Scientist: The target is a DUF6966 domain-containing protein from Alphaproteobacteria: MKPPNLHPDLVDFMESLTHLEKLLAQHEKGHWLKKVRRVRQIAENSDGYCVQLFLGLYGGMGSFNDLVLDAPASANDLLHRERRRAYELAQVLR

The starting antibody Fv, numbered sequentially along its heavy (HC) and light (LC) chains, is: VH: EVQLVQSGAEVKKPGESLKISCKGSGYDFEYDPIGWVRQMPGKGLEWMGYIDTYFDTIRYSEKFKVQVTISADKSISTAYLQWSSLKASDTAMYYCAREKYTSARTTALDVWGQGTLVTVSS VL: DIVMTQTPLSLSVTPGQPASISCRSSQSLAWSGGHNALHWYLQKPGQSPQLLIYEASKRASGVPDRFSGSGSGTDFTLKISRVEAEDVGVYYCMQNKQRLSTFGQGTKVEIK

Backbone model:
Amino acid sequence: MKPPNLHPDLVDFMESLTHLEKLLAQHEKGHWLKKVRRVRQIAENSDGYCVQLFLGLYGGMGSFNDLVLDAPASANDLLHRERRRAYELAQVLR
Amino acid sequence: EVQLVQSGAEVKKPGESLKISCKGSGYDFEYDPIGWVRQMPGKGLEWMGYIDTYFDTIRYSEKFKVQVTISADKSISTAYLQWSSLKASDTAMYYCAREKYTSARTTALDVWGQGTLVTVSS
Amino acid sequence: DIVMTQTPLSLSVTPGQPASISCRSSQSLAWSGGHNALHWYLQKPGQSPQLLIYEASKRASGVPDRFSGSGSGTDFTLKISRVEAEDVGVYYCMQNKQRLSTFGQGTKVEIK
């Protein structure tokens, strides 16, 4: 349940989190799914904290940005696009 | 060879329901969203919303979000636009178009359907 | 909402002469990394719209090089270096920032 007149970048960020969750639920079903699902849930309840948690998934070797799904190339292309979209939006929202 | 083919013209009375279709071919239909655009007689283009057919997520222009329903059946590479109760003011040409990503955050409408003329008259 | 304003709304051009259409947005359409979320479309009489220019300056496939786009941020221009009879129609700019698109009002281009 989203309040009216949310910042458009926050709406886009929440959409990207939903897309990432669907990809992970279908193709990863583990560690990253749990983390992204938690960020999305917090995004629905609180604006600023979800952004910091999302950015916290990035860093060092083996971070979220290094994830490759055991899935067709098209699914990994969508993962790449959605990770980049979410990251760029998180940077704007900080 | 990428094509979007829309259902034929419709003549309806106010209060009737309607569902028009947009069938894609020549590309992986799921990969790119489908947008809908209205053009009222003699007027400009109005973006109505899109459906992301892979994720089944939908975004509407605020103007249209309670007036129409956007949906898709990806098993037959088809997107839909529908009204539960048409009004005379819904008389317009309706286009579907593929929303091709040009960057991580931006799409362009690079392939358009031929349009479906909807006429609603009392 | 991001408002898109086109000028002029109507343009009458002698064949072979240049034409220029301006599009202004109420907010910057630039992203970090140099992308501009601004596209140009042409709707010829009786036809569906077609993409001409994407990301302000990149020509879509099959579009003649007499069409060029320029600008960044809030101010964008479409130029036709030599107008031909087949270029008549209505030209629209469209923003796609924040995945909520808005068209300009359109510029009708006619031959004198």
């Amino acid at each position: 349940m989203k309040p009216p007149n949310l910042h458009p970048d926050l709406v886009d960020f929440m959409e990207s989190l939903t897309h990432l969750e669907k990809l992970l639920a279908q193709h990863e079903k583990g560690h990253w799914l749990k983390k992204v699902r938690r960020v999305r849930q917090i995004a629905e309840n609180s604006d600023g904290y979800c952004v910091q948690l999302f950015l916290g998934l990035y860093g060092g070797m083996g971070s979220f940005n290094d994830l490759v799904l055991d899935a067709p190339a098209s699914a990994n292309d969508l993962l790449h696009r959605e990770r980049r979209r979410a990251y760029e939006l998180a940077q704007v929202l900080r | 060879e990428v094509q979007l083919v829309q259902s034929g013209a419709e003549v309806k009375k106010p209060g009737e329901s309607l569902k028009i279709s947009c069938k894609g071919s020549g590309y992986d239909f799921e990969y790119d969203p489908i947008g809908w655009v209205r053009q009222m007689p003699g007027k400009g283009l109005e973006w109505m919303g899109y459906i992301d057919t892979y994720f089944d997520t939908i975004r509407y222009s605020e103007k249209f979000k309670v007036q129409v329903t956007i949906s898709a059946d990806k098993s037959i590479s088809t997107a839909y636009l529908q009204w539960s109760s048409l009004k005379a003011s819904d008389t317009a040409m309706y286009y579907c178009a593929r929303e091709k990503y040009t960057s991580a955050r931006t799409t362009a409408l690079d392939v358009w359907g031929q349009g479906t003329l909807v006429t609603v008259s009392s | 909402d991001i408002v898109m304003t086109q000028t002029p709304l109507s343009l009458s051009v002698t064949p072979g002469q240049p034409a220029s259409i301006s599009c202004r947005s109420s907010q910057s359409l630039a992203w970090s990394g140099g992308h501009n979320a601004l596209h140009w479309y042409l709707q010829k009489p009786g036809q569906s719209p077609q993409l001409l220019i994407y990301e302000a300056s990149k020509r879509a496939s099959g579009v003649p090089d007499r069409f060029s786009g320029s600008g960044s941020g809030t101010d964008f221009t479409l130029k036709i270096s030599r107008v031909e009879a087949e270029d008549v129609g209505v030209y629209y700019c469209m923003q796609n920032k924040q995945r909520l698109s808005t068209f300009g009002q359109g510029t009708k281009v006619e031959i004198k």

Colleague: None of these binders has been made or tested, so all structures and binding effects are predictions.

Scientist: The first step changes HC tyrosine 50 to histidine. The tyrosine hydrogen-bonds to target Glu15. What happens?

Colleague: The mutation is predicted to diminish binding, so Tyr50 stays. The variant cannot be placed reliably on the target, but the shorter histidine may fail to reach Glu15.

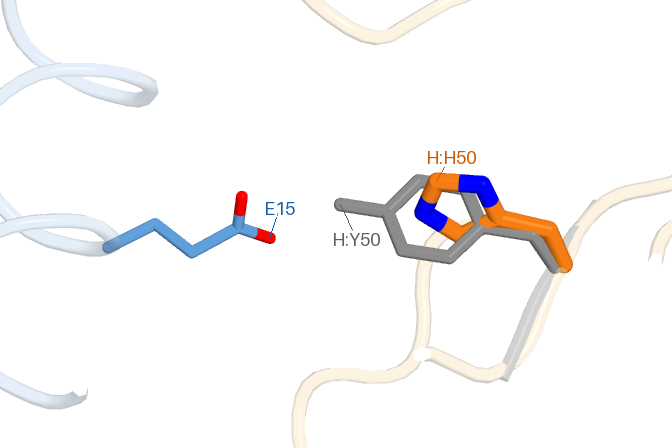
HC tyrosine 50 to histidine beside target Glu15, with the old side chain gray, the new one orange and target residues blue. Each close-up shows one of several predicted models, with close polar atoms joined by dashes; the description keeps to bonds found in a majority of the models.

Scientist: HC Arg105 forms a salt bridge with target Asp9 and rests against Glu88 and Leu89. What about arginine 105 to glycine?

Colleague: The calculation strongly disfavors it, and it is dropped. No dependable pose emerges, though removing the side chain presumably sacrifices both charge pairing and packing.

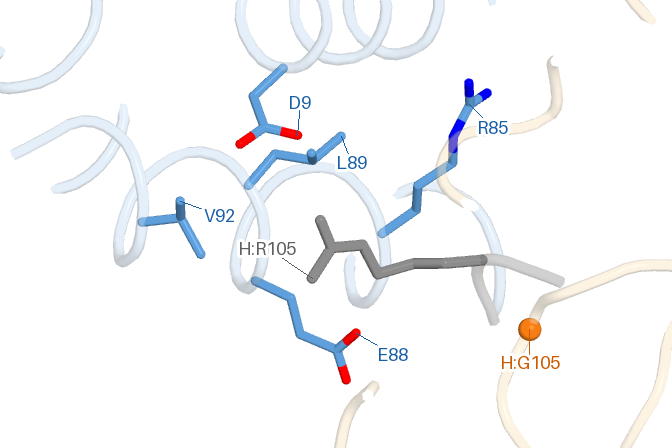
HC arginine 105 to glycine, with target Asp9, Glu88 and Leu89.

Scientist: And HC threonine 102 to leucine, where the threonine has no consistent target contact?

Colleague: Predicted binding is essentially unchanged, so Thr102 remains. Leucine finds no lasting partner either, and contacts gained and lost elsewhere may cancel out.

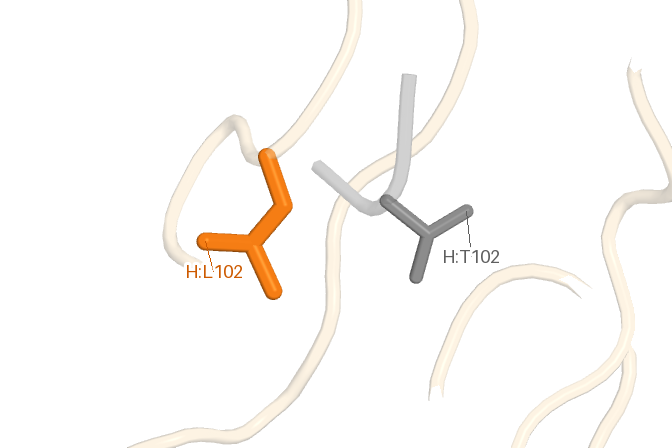
HC threonine 102 to leucine.

Scientist: HC Asp52 only grazes target Arg81. How does aspartate 52 to phenylalanine fare?

Colleague: It is favored by the calculation and joins the parent sequence, on which later steps build. The ring lies against target Leu78, suggesting that this patch suits a hydrophobic partner. Hydrogen bonds also appear from the HC Tyr31 position to target Arg81, involving backbone, and from LC Gln98 to target Asp9.

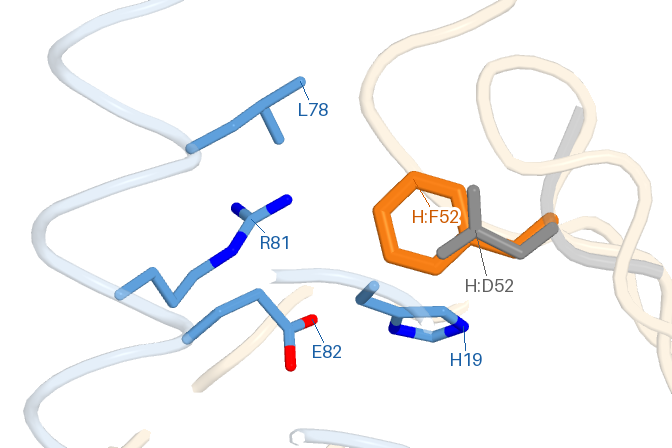
HC aspartate 52 to phenylalanine, with target His19, Leu78, Arg81 and Glu82.

Scientist: Next is HC tyrosine 31 to threonine. Besides that backbone bond, the tyrosine hydrogen-bonds to target Ser74 and leans on Ser74 and Leu78.

Colleague: This is predicted to boost binding and is carried forward. Threonine keeps the Leu78 contact and the backbone bond while giving up Ser74. A compact residue may fit more easily, but the contacts alone do not explain the gain.

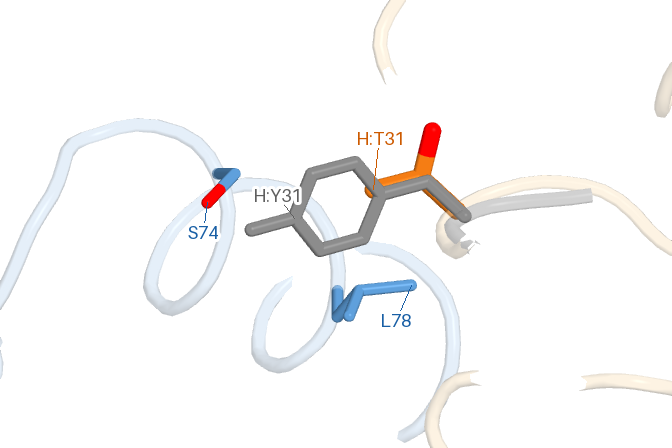
HC tyrosine 31 to threonine, with target Ser74 and Leu78.

Scientist: What of LC lysine 97 to leucine? The lysine just brushes target Asp12.

Colleague: The calculation favors it, so the parent sequence takes Leu97. Leucine is equally peripheral, but nearby LC Arg99 gains a backbone hydrogen bond to target Asp12. Perhaps leucine helps position the loop.

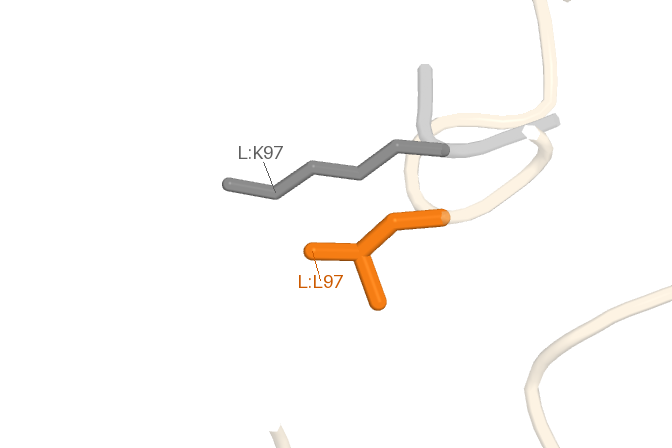
LC lysine 97 to leucine.

Scientist: HC Phe52 now sits against target His19 and Leu78. Suppose we change phenylalanine 52 to tyrosine?

Colleague: The calculation has no real preference, and Phe52 stays. Tyrosine keeps His19 and trades the Leu78 packing for a hydrogen bond to target Arg81, apparently an even exchange.

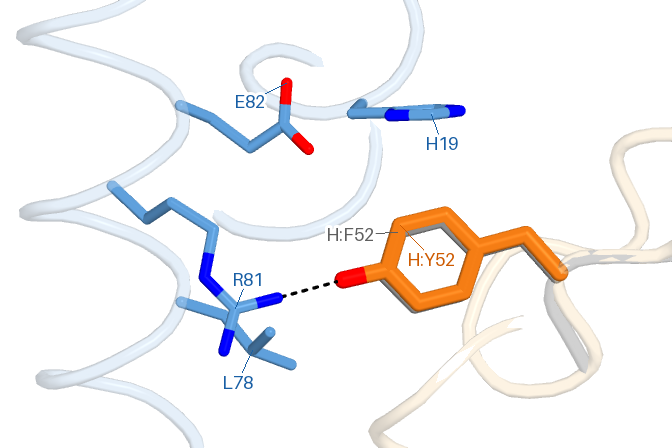
HC phenylalanine 52 to tyrosine, with target His19, Leu78, Arg81 and Glu82.

Scientist: HC Ala104 contacts target Arg84. What does alanine 104 to proline do?

Colleague: It is predicted to boost binding and enters the parent sequence. Proline meets the same Arg84, so the benefit may come from its ring restraining the HC CDR3 loop in a suitable shape.

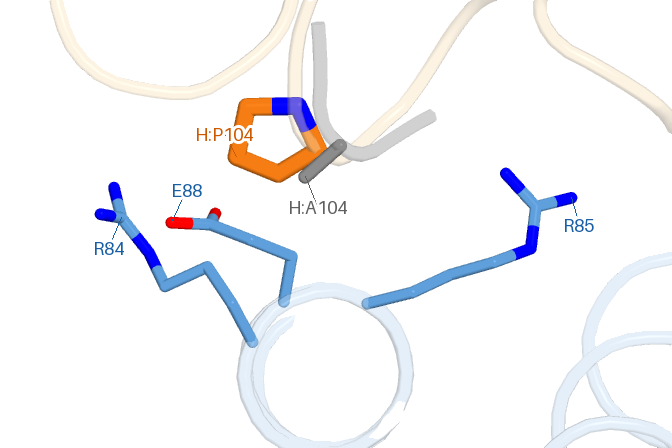
HC alanine 104 to proline, with target Arg84, Arg85 and Glu88.

Scientist: HC Arg105 still engages target Asp9, Glu88 and Leu89, but lies near the like-charged target Arg85. How about arginine 105 to serine?

Colleague: Binding is predicted to diminish sharply, so the arginine stays. Serine scarcely reaches target Asp9, Asp12 and Leu89, and the pose shifts, separating HC Thr57 from target His19. Like glycine, serine is probably too short to anchor this site, whatever repulsion it relieves.

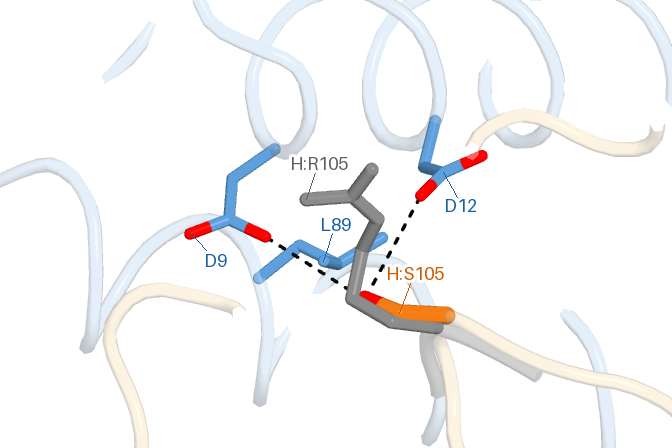
HC arginine 105 to serine, with target Asp9, Asp12 and Leu89.

Scientist: HC Asp56 makes only glancing contact with target Lys22. What comes of aspartate 56 to tryptophan?

Colleague: The prediction hardly moves, and the mutation is left out. Tryptophan makes no stable target contact, so its bulk seems to go unused, and HC Phe52 loses its contact with target Leu78.

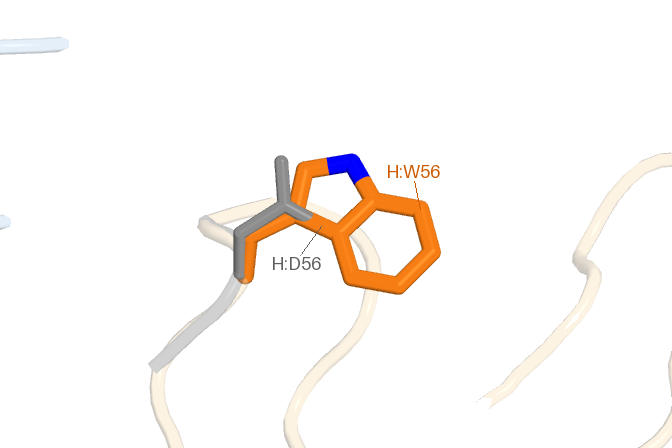
HC aspartate 56 to tryptophan.

Scientist: HC Phe55 nestles among target His19, Lys22, Leu23, Leu78 and Glu82, with a backbone hydrogen bond to Lys22. What about phenylalanine 55 to methionine?

Colleague: That is heavily disfavored by the calculation, and Phe55 remains. Methionine keeps His19, Leu23 and Leu78 but loses Lys22 and Glu82. A flexible chain probably cannot fill the space as a flat ring does, and a new salt bridge between HC Asp56 and target Lys22 does not compensate.

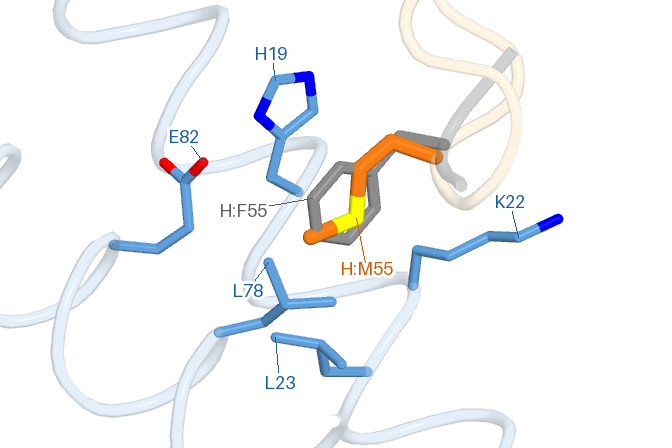
HC phenylalanine 55 to methionine, with target His19, Lys22, Leu23, Leu78 and Glu82.

Scientist: Take LC arginine 99 to threonine. The arginine has a salt bridge with target Glu15 and a backbone hydrogen bond to Asp12, but sits near the target's positive Arg85.

Colleague: The two come out about level in the calculation, so Arg99 is kept. Threonine retains the backbone bond and adds hydrogen bonds to Asp12 and Arg85, which may offset the lost salt bridge.

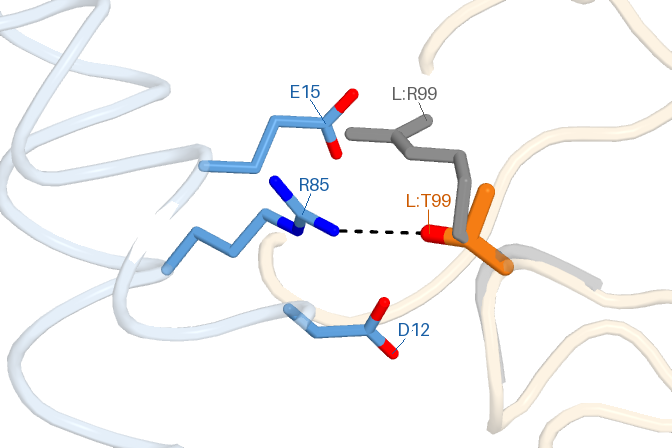
LC arginine 99 to threonine, with target Asp12, Glu15 and Arg85.

Scientist: HC Tyr101 lies against target Arg81. And tyrosine 101 to aspartate?

Colleague: Little change in binding is predicted, and the parent sequence stands. Aspartate also packs against Arg81, without forming a salt bridge, which suggests that this contact does not need a ring.

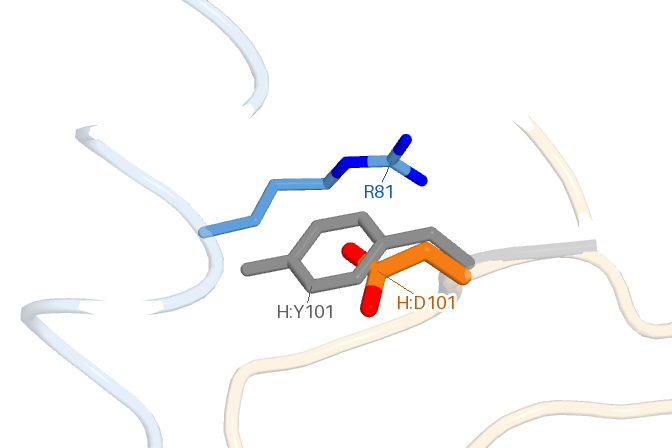
HC tyrosine 101 to aspartate, with target Arg81.

Scientist: HC Arg59 forms salt bridges with target Asp12 and Glu15, and also packs against the latter. What follows from arginine 59 to proline?

Colleague: The calculation disfavors this step, so Arg59 stays. Proline only skims Glu15, and the likely cost is the lost charge pairing with this acidic patch.

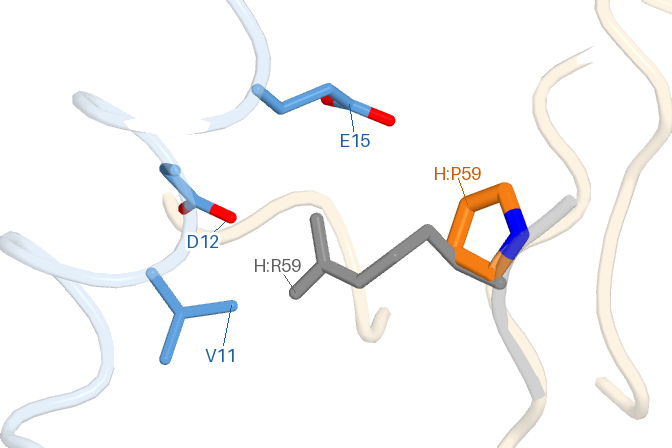
HC arginine 59 to proline, with target Val11, Asp12 and Glu15.

Scientist: Back at HC Phe55, in its pocket around target Leu23 and Leu78, what about phenylalanine 55 to asparagine?

Colleague: It is predicted to diminish binding greatly and is set aside. The pose is too uncertain to assign contacts, but a small polar amide seems a poor match for those leucines.

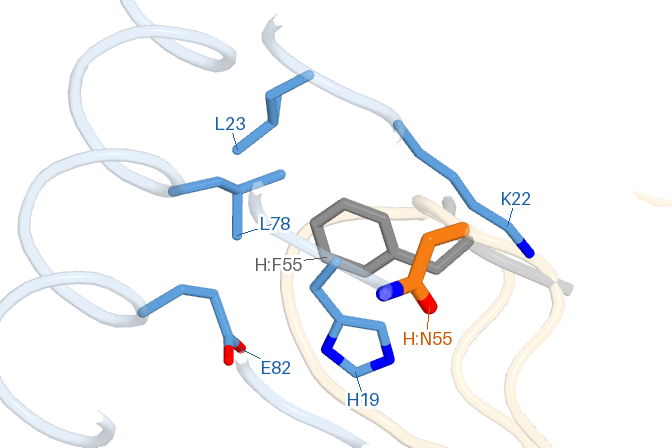
HC phenylalanine 55 to asparagine, with target His19, Lys22, Leu23, Leu78 and Glu82.

Scientist: LC Leu97 is only just in reach of target Asp12 and Arg85. How does leucine 97 to asparagine compare?

Colleague: Asparagine is disfavored by the calculation, so leucine remains. Its own contacts are similarly faint, but others rearrange: some polar links appear, while HC Tyr50 loses target Glu15, and HC Phe52 and Thr57 stop packing against target His19. Again, this position seems to act indirectly.

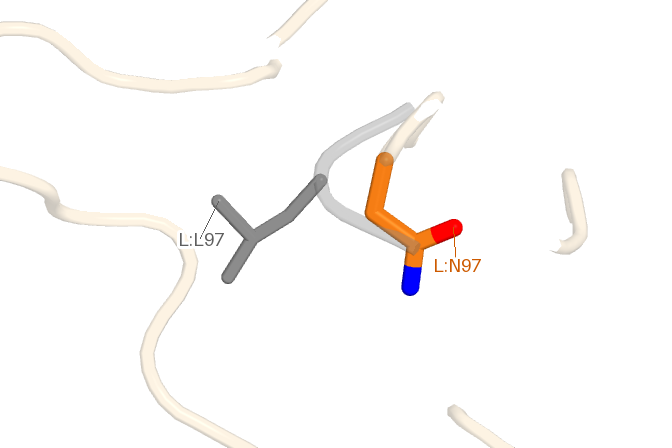
LC leucine 97 to asparagine.

Scientist: What about HC phenylalanine 55 to leucine, replacing the ring that meets target His19, Lys22, Leu23, Leu78 and Glu82?

Colleague: The calculation disfavors it by a wide margin, and Phe55 is retained. Leucine holds His19, Lys22 and Leu78 but misses Leu23 and Glu82. As with methionine, LC Arg99 loses its salt bridge to target Glu15. Hydrophobicity without the ring's size and shape appears insufficient.

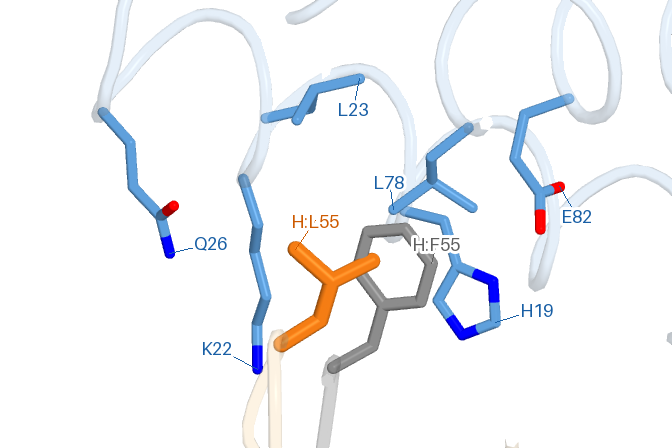
HC phenylalanine 55 to leucine, with target His19, Lys22, Leu23, Leu78 and Glu82.

Scientist: And HC arginine 105 to lysine, given the arginine's salt bridge to target Asp9 and packing against Glu88 and Leu89?

Colleague: Lysine is predicted to diminish binding, though less severely than glycine or serine, and is not adopted. It preserves the packing but not the salt bridge, and LC Arg99 loses its backbone bond to target Asp12. Length probably supplies the packing, while pairing with Asp9 seems to need arginine's guanidinium group.

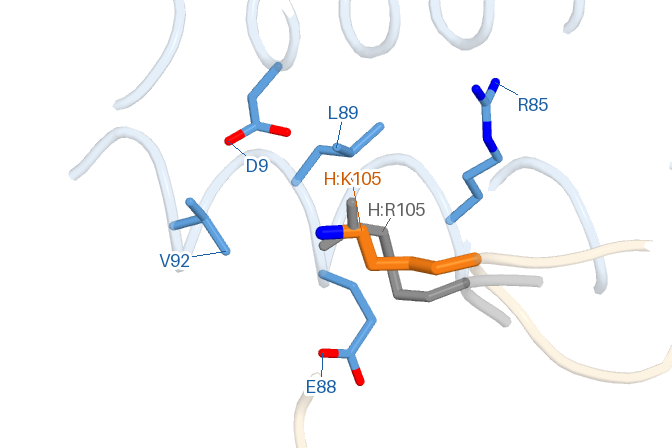
HC arginine 105 to lysine, with target Asp9, Glu88 and Leu89.

Scientist: Which design comes out best overall?

Colleague: It combines HC Thr31, Phe52 and Pro104 with LC Leu97, and is predicted to bind far better than the start, with a confidently modelled interface: VH: EVQLVQSGAEVKKPGESLKISCKGSGYDFETDPIGWVRQMPGKGLEWMGYIFTYFDTIRYSEKFKVQVTISADKSISTAYLQWSSLKASDTAMYYCAREKYTSPRTTALDVWGQGTLVTVSS VL: DIVMTQTPLSLSVTPGQPASISCRSSQSLAWSGGHNALHWYLQKPGQSPQLLIYEASKRASGVPDRFSGSGSGTDFTLKISRVEAEDVGVYYCMQNLQRLSTFGQGTKVEIK

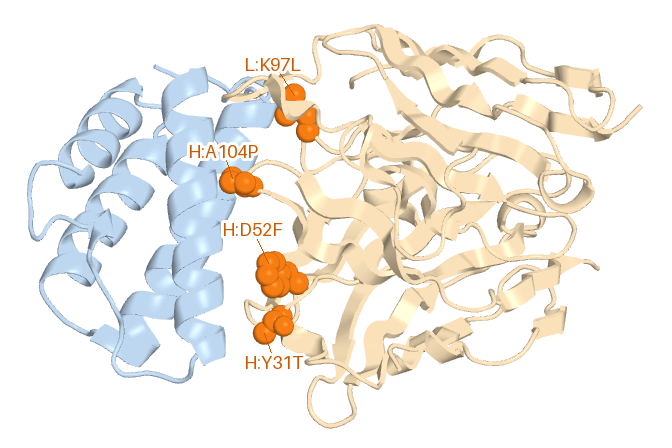
The final complex, with the target pale blue, the binder pale orange and side chains that differ from the start as orange spheres.

Scientist: So what does this target want from a binder?

Colleague: The predictions favor two main anchors on its helices: phenylalanine at HC 55, filling the pocket around target His19, Leu23 and Leu78, and arginine at HC 105, spanning target Asp9, Glu88 and Leu89. They also favor HC Arg59 and Tyr50 as charged and polar partners for the target's Asp12 and Glu15 patch, an aromatic ring at HC 52, and compact threonine at HC 31. HC Pro104 and LC Leu97 are preferred too, possibly for loop shape.

HC 56, 101 and 102 and LC 99 tolerate the replacements tried, without predicted gain. The calculation argues against nonaromatic residues at HC 55, shortening HC 105 even to lysine, histidine at HC 50, proline at HC 59 and asparagine at LC 97.